The target is bacterial glutamate 5-kinase: MPRRLRLKNRKRWIFGAPPAGEITVDEGATAAILERGSSLLPKGIKSVTGNFSRGEVIRICNLEGRDIAHGVSRYNSDALRRIAGHHSQEIDAILGYEYGPVAVHRDDMITR

The starting nanobody, numbered sequentially like the target: QVQLQESGGGLVQAGGSLRLSCAKSGRTSSILAVGWFRQAPGKEREFVAAIWRYSGSTNYADSVKGRFTILRDKGMNTAYLQMNSLEPEDTAVYYCAAHVLVGPDDGTYFFWGQGTQVTVSS

Predicted structure:
């Protein structure tokens, strides 16, 4: 039976991995992540730095460059660049495929 | 679905070494990372080590750094924990874990083995 990790164990897994890249998010996404514990949607992404695969841990920064969270990316870096700023409903049209509506799921994200 | 089976536990003298193995089966292509946790009597299960599939990056608990090494084969079908310079405080049930990406709308899940006992005598 699959199990979710408790928060402290997720912190050890996620923060223990060096980030493979970085995503910069706008003010709305920053507030959603820090204040509401929300998943990161493509619409909130302003830029993507680095080259990484689906499933790698990445750093999430606000517009000032401050590290606000780490999380597991649902899309590779090239895909994220293409869907950044778009609504989740547009993902399949842009990429020709989709792995769900979020860039980083809240359960795979640890805020700083 | 991913199934995990640990082996290699046993009794060892302080200062000794053991190598634990974790065989993985099922949908192993969805595994993002494999790792080990341990649980000593009367304590919470604690993180020991992990290795990430794509980057190969490793992470260790401070208490085992320099003594334990996590390894995997290229196919991610078998993960290993090499434990050197064992201390009585390393006595625990050791669990293999896999961090798995499931369905498009879900976050990731962890699968656990049944555990293998490691006992370090002084």
């Amino acid at each position: 039976m699959p199990r979710r990790l408790r928060l402290k164990n997720r912190k050890r897994w996620i923060f223990g991995a060096p980030p493979a890249g970085e995503i910069t998010v706008d003010e709305g996404a920053t507030a959603a992540i820090l204040e509401r514990g929300s998943s990161l949607l493509p619409k909130g992404i302003k830029s993507v730095t680095g080259n990484f695969s689906r499933g790698e841990v990445i750093r999430i920064c606000n517009l000032e460059g401050r590290d606000i969270a780490h999380g597991v990316s649902r899309y590779n870096s090239d895909a994220l660049r293409r869907i950044a700023g778009h609504h989740s409903q547009e993902i399949d049209a842009i990429l020709g495929y989709e792995y769900g509506p979020v860039a980083v799921h809240r359960d795979d994200m640890i805020t700083r | 679905q991913v199934q995990l089976q640990e082996s290699g536990g046993g009794l060892v003298q302080a200062g000794g070494s053991l190598r634990l193995s974790c065989a993985k089966s099922g949908r192993t292509s969805s595994i993002l990372a494999v790792g080990w946790f341990r649980q000593a009597p009367g304590k919470e299960r604690e993180f020991v080590a992990a290795i990430w599939r794509y980057s190969g990056s490793t992470n260790y608990a401070d208490s085992v750094k320099g003594r334990f090494t996590i390894l995997r084969d290229k196919g991610m079908n078998t993960a290993y924990l090499q434990m050197n310079s064992l201390e009585p405080e390393d006595t625990a049930v050791y669990y293999c874990a896999a961090h798995v990406l499931v369905g498009p709308d879900d976050g990731t899940y962890f699968f656990w083995g049944q555990g293998t006992q490691v006992t370090v005598s002084s």

All structures and outcomes here come from computed predictions of the interface, not from measurements of binding.

## Mutant 1: L101F

L101F, in the binder's CDR3, is predicted to boost binding and becomes the parent. Leu101 rests against target Arg54 and Arg74. Phenylalanine keeps both and also reaches target Tyr99 as the pose shifts. Its broad ring probably covers the arginine side chains better than leucine does.

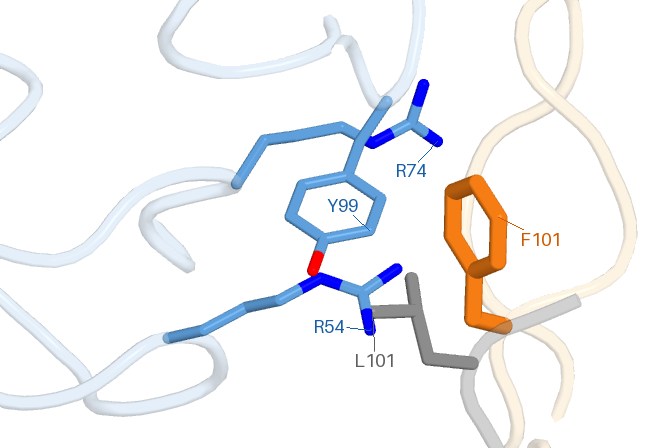
L101F with target Arg54, Arg74 and Tyr99, showing the old side chain in gray, the new one in orange and target residues in blue. In every panel, a dashed line is a polar contact in that particular model; the text goes by what most predictions agree on, which may be fewer bonds.

## Mutant 2: P104L+G107A

P104L+G107A is predicted to be severely damaging, so the parent stays. These CDR3 residues make backbone hydrogen bonds to target Arg74 and His105, respectively, while the mutant cannot be placed reliably. Replacing proline and glycine may reshape the loop, though either swap could be responsible.

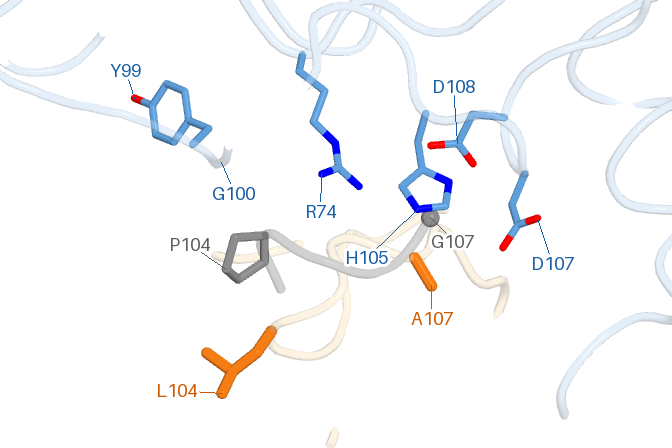
P104L+G107A laid onto the parent's pose, near target Arg74, Tyr99 and His105.

## Mutant 3: A97K+P104S+D105E

A97K+P104S+D105E is far inferior by the score and is dropped. In the parent, Ala97 grazes target Trp13, and the backbones of Pro104 and Asp105 bond to target Arg74 and His105. The mutant has no dependable pose, so its contacts cannot identify the cause.

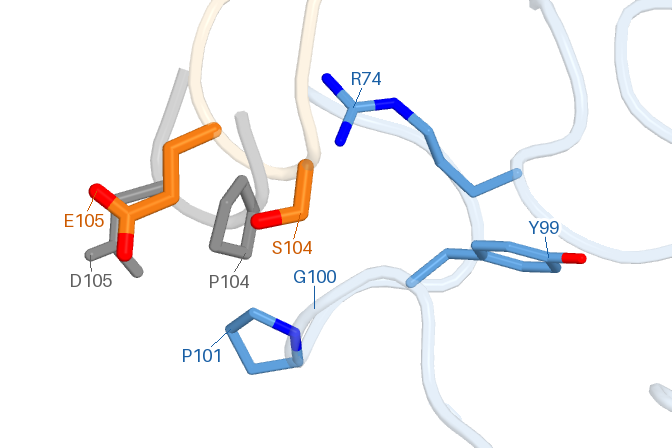
P104S+D105E near target Arg74, Tyr99, Gly100 and Pro101.

## Mutant 4: S55T+T108Y

S55T+T108Y is predicted to destabilize the complex greatly and is not kept. Binder Ser55 hydrogen-bonds to target Glu56, while binder Thr108 bonds to target Arg10 through its backbone and to Asp108 through both backbone and side chain. No convincing pose emerges for the mutant. Tyrosine may be too large for threonine's site, but its effect is not isolated.

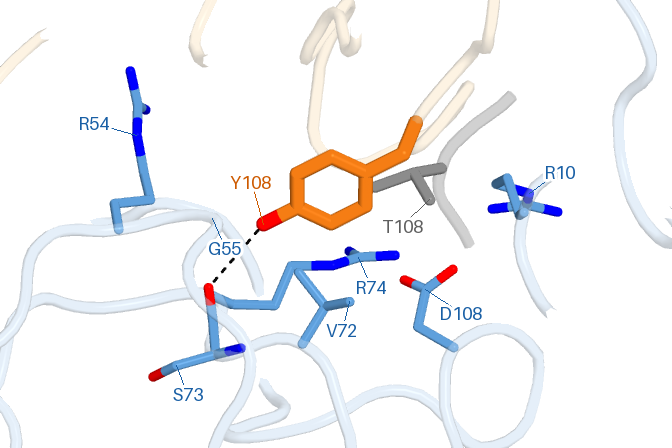
T108Y among target Arg10, Val72, Arg74 and Asp108.

## Mutant 5: H99L+P104D+Y109V

Together, the CDR3 swaps H99L+P104D+Y109V are predicted to stabilize the complex, and all carry forward. Leu99 keeps histidine's contact with target Trp13 but leaves Val72. Asp104 lies against target Tyr99 in place of proline's backbone bond to Arg74, and Val109 touches target Arg3 instead of Arg4. Leucine plausibly suits the nonpolar tryptophan face, but with three swaps and a shifted pose, none earns individual credit.

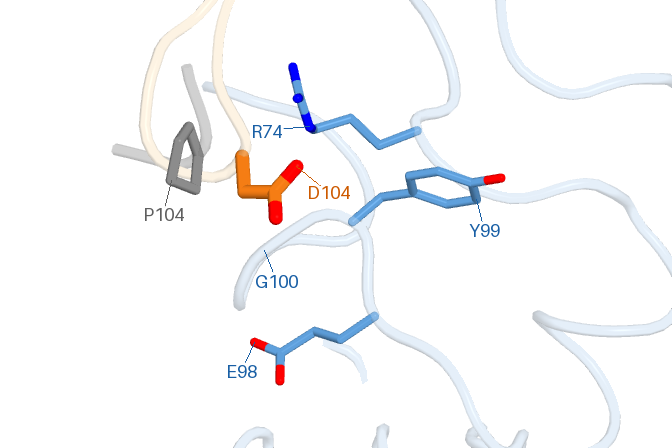
P104D beside target Arg74, Glu98, Tyr99 and Gly100.

## Mutant 6: Y54G+F101N

Y54G+F101N is predicted to diminish binding sharply, leaving the parent in place. Glycine gives up the CDR2 tyrosine's packing against target Ser53 and Glu56. Asn101 hydrogen-bonds to target Arg74, but no longer covers Arg54, Gly55, Val72 and Arg74 as phenylalanine does, and the pose moves. The new bond seems poor compensation for losing both rings.

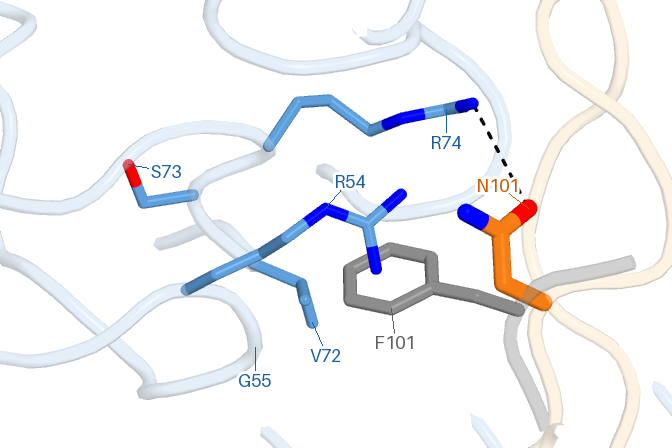
F101N with target Arg54, Gly55, Val72 and Arg74.

## Mutant 7: V109W

Predicted to be harmful, V109W is set aside. Tryptophan trades valine's contact with target Arg3 for Pro2 and Arg4. Meanwhile, framework Glu44 stops packing against target Arg6, and framework Arg45 loses a backbone bond to target Asn9. The large ring may disturb how the target's N-terminal stretch lies on the binder.

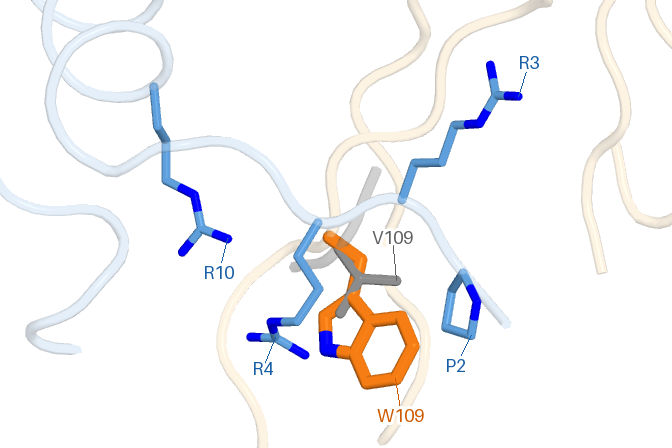
V109W near target Pro2, Arg3, Arg4 and Arg10.

## Mutant 8: W52F

The CDR2 swap W52F is inferior by the score and is not retained. Both rings touch target Trp13, Ala17 and Val57, but surrounding contacts change, including the loss of binder Ser57 against target Pro18. The larger indole probably fills this nonpolar patch more completely.

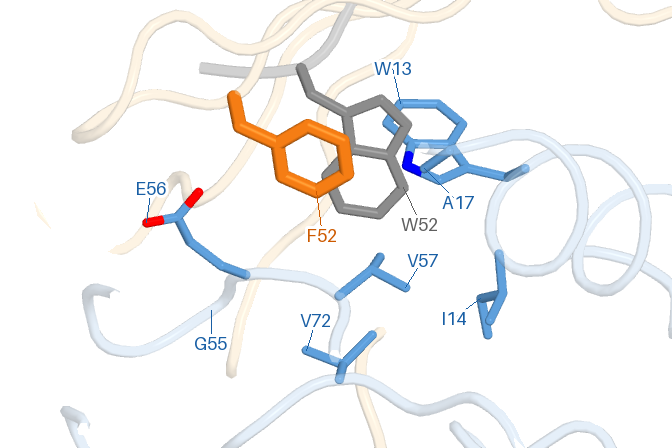
W52F with target Trp13, Ile14, Ala17 and Val57.

## Mutant 9: F101L+V109E

F101L+V109E is predicted to diminish binding, and the parent stands. Returning to Leu101 preserves packing with target Arg54 but gives up Gly55, Val72 and Arg74. Glu109 exchanges valine's contact with target Arg3 for a salt bridge to Arg10. The result fits the earlier preference for Phe101, although the glutamate's own effect is unknown.

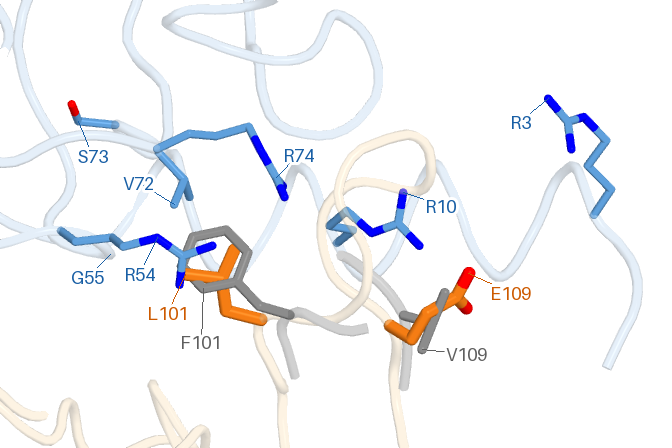
F101L+V109E with target Arg3, Arg10, Arg54 and Arg74.

## Mutant 10: G107E

G107E is predicted to be very harmful and is discarded. The backbone of binder Gly107 hydrogen-bonds to target His105, and the mutant finds no reliable pose. Since the mutant containing G107A fares similarly, this part of CDR3 may need glycine's small size or unusual backbone angles.

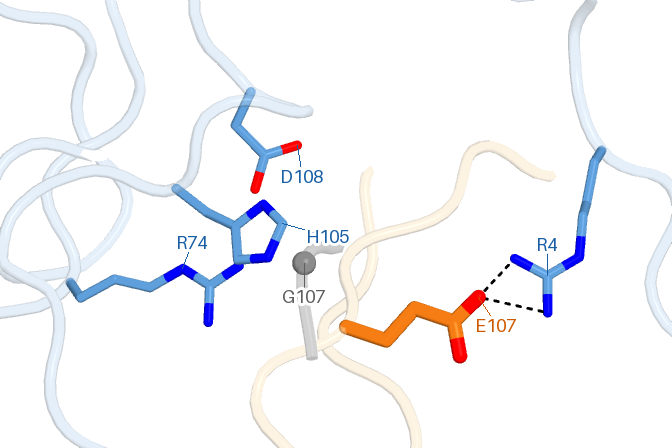
G107E near target Arg4, Arg74, His105 and Asp108.

## Mutant 11: D105N+F110I

D105N+F110I is predicted to be advantageous and becomes the parent. Binder residue 105 loses its charge but still only brushes target Pro101 and His105. Ile110 stays on target Trp13 and picks up Asn9, giving up phenylalanine's packing with Leu5 and backbone bond to Arg3. Framework Glu44 switches its salt bridge from target Arg6 to Lys8. These exchanges do not clearly explain the gain.

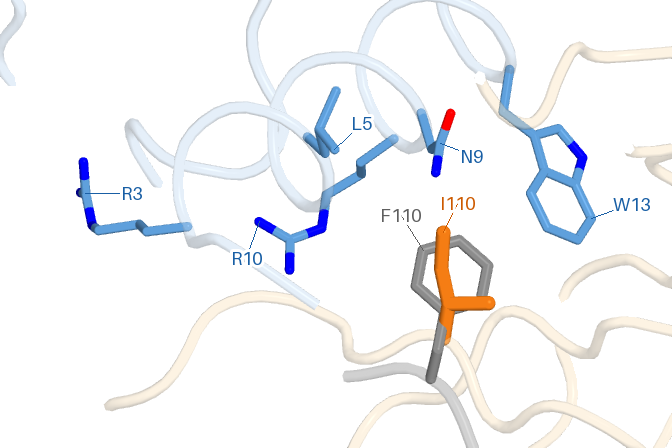
F110I among target Arg3, Leu5, Asn9 and Trp13.

## Mutant 12: V109S

V109S is predicted to be tolerated, with essentially no change, so the parent keeps valine. Either side chain only skims target Arg10, which suggests that this position now contributes little.

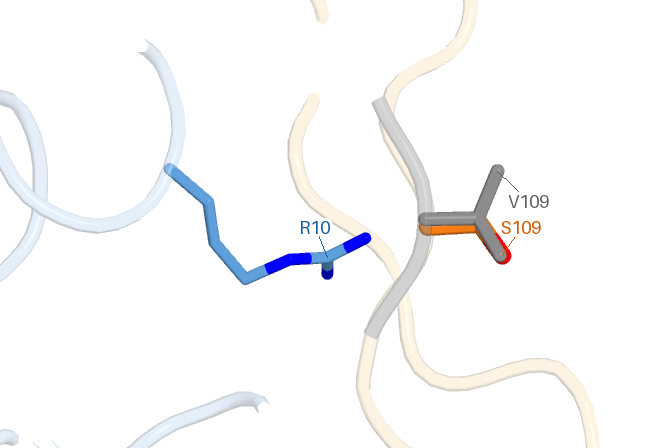
V109S beside target Arg10.

## Mutant 13: L32V+A97L

L32V+A97L is superior by the score, and both swaps carry forward. In CDR1, Val32 maintains the contact with target Gly55, while Leu97 puts a larger nonpolar side chain against target Trp13. Binder Trp52 and Leu99 now reach target Ile14, and binder Asn59 bonds to the backbone of target Trp13. The pair appears to seat the target helix more snugly.

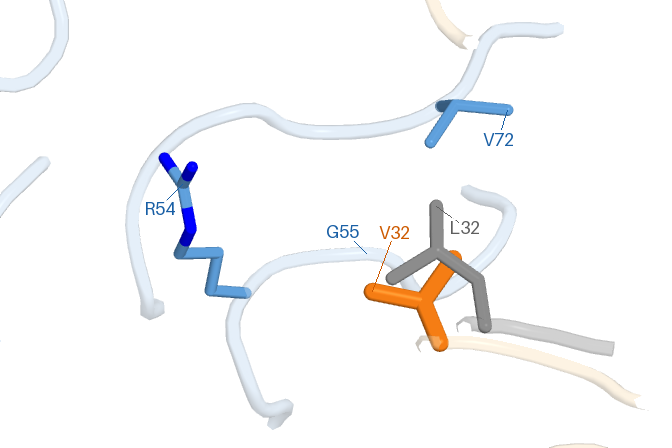
L32V near target Arg54, Gly55 and Val72.

## Mutant 14: T108I

T108I is predicted to destabilize the complex severely and is rejected. Binder Thr108 hydrogen-bonds to target Lys11 and Asp108 through both backbone and side chain. Isoleucine keeps the backbone bonds and adds packing with target Val72, but has no hydroxyl. Depriving those charged residues of a polar partner probably costs more than the packing returns.

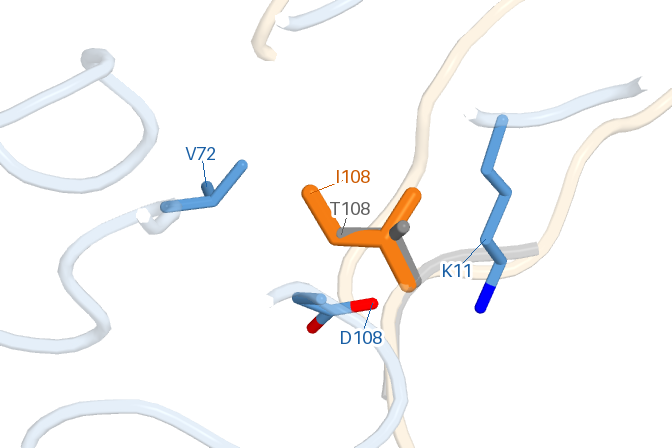
T108I with target Lys11, Val72 and Asp108.

## Mutant 15: F101P

Far inferior by the score, F101P leaves the parent unchanged. Proline touches target Arg54 but loses phenylalanine's contacts with Gly55 and Arg74, and binder Asp104 comes off target Tyr99. Reduced coverage is again a likely cause, perhaps compounded by proline's constraint on the loop.

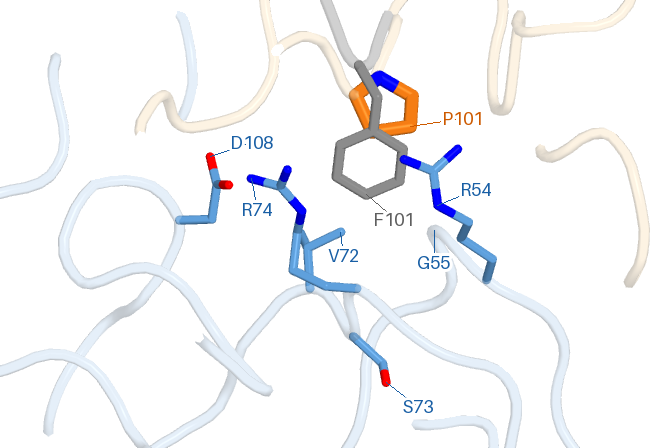
F101P with target Arg54, Gly55 and Arg74.

## Mutant 16: S57G+N59R+T108V

S57G+N59R+T108V is predicted to be damaging and is not adopted. Gly57 loses serine's contact with target Pro18. Arg59 keeps asparagine's contacts, adding a bond to the backbone of target Gly16 and packing with Ala17. Val108 lies against target Lys11 and Asp108 without threonine's side-chain bonds. The missing hydroxyl is a plausible cost, as in T108I, but the effects cannot be separated.

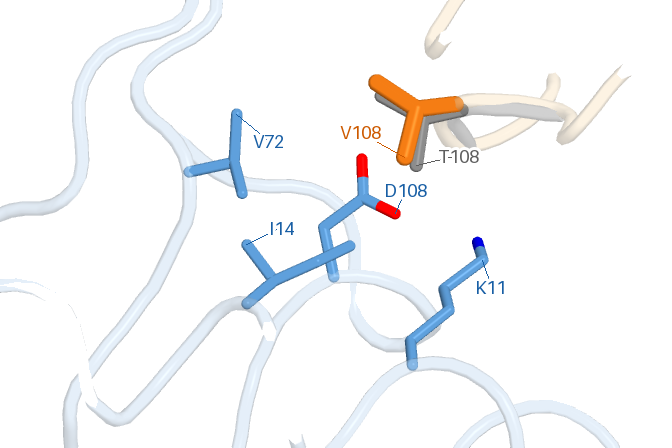
T108V among target Lys11, Ile14, Val72 and Asp108.

## Mutant 17: L99H+T108N

L99H+T108N is predicted to diminish binding greatly and is dropped. As the pose shifts, His99 stays on target Trp13 but trades Ile14 for Val72. Asn108 retains packing and a backbone bond with target Asp108, yet loses the side-chain bond there and the bonds to target Lys11. Polarity alone may not replace threonine's geometry, though histidine could also contribute.

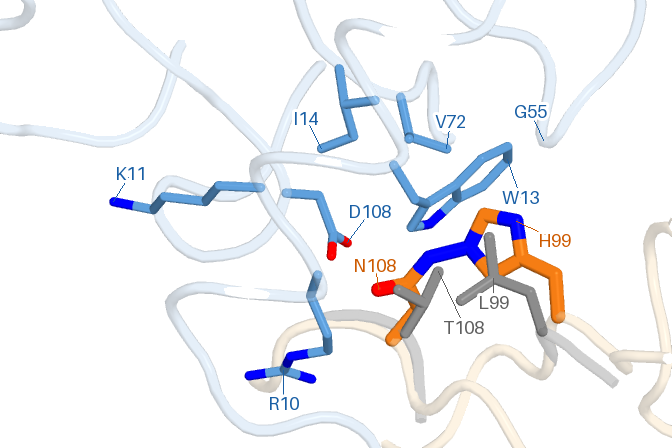
L99H+T108N with target Lys11, Trp13, Ile14, Val72 and Asp108.

## Mutant 18: L97Y

L97Y is predicted to be highly damaging, so leucine stays. Tyrosine still touches target Trp13, but the pose moves: binder Trp52 and Leu99 leave target Ile14, and binder Asn59 loses its bond to the Trp13 backbone. The bulkier ring probably pushes the helix out of position.

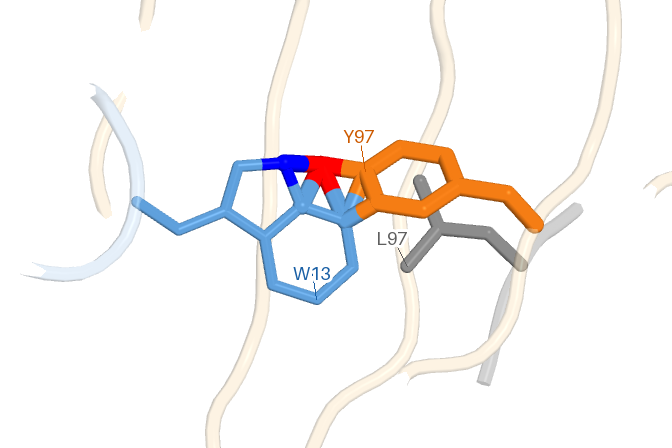
L97Y beside target Trp13.

## The final design

Mutant 13 is the best overall and is far superior to the start by the score, with a confidently predicted interface. It carries L32V+A97L+H99L+L101F+P104D+D105N+Y109V+F110I.

Its sequence: QVQLQESGGGLVQAGGSLRLSCAKSGRTSSIVAVGWFRQAPGKEREFVAAIWRYSGSTNYADSVKGRFTILRDKGMNTAYLQMNSLEPEDTAVYYCLALVFVGDNDGTVIFWGQGTQVTVSS

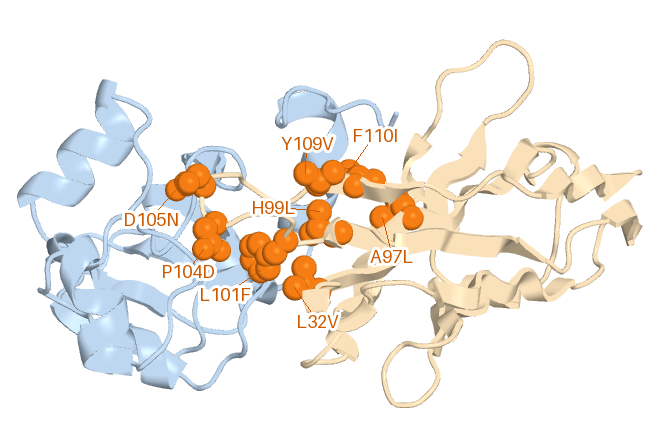
The final complex, with the target in pale blue, the binder in pale orange and side chains that differ from the start as orange spheres.

## What the target wants

The predictions favor a fitted nonpolar surface around target Trp13 and Ile14. Binder Phe37, Phe47, Ala50, Trp52, Leu97 and Leu99 supply it, while Asn59 bonds to the helix backbone. Size matters in both directions: tryptophan is preferred to phenylalanine at 52, but leucine to tyrosine at 97.

Across target Arg54, Gly55 and Arg74, they favor an aromatic ring at binder position 101. The CDR3 stretch that follows makes backbone bonds to target Arg74 and His105, and does best with Gly107 intact. Binder Thr108 provides a compact hydroxyl for target Lys11 and Asp108, whereas position 109 accepts valine or serine.

The predictions argue against removing the ring at binder position 101, adding a side chain at 107, replacing Thr108 or putting tryptophan at 109. A new contact is no guarantee of a predicted gain, especially when it costs existing packing or hydrogen bonds.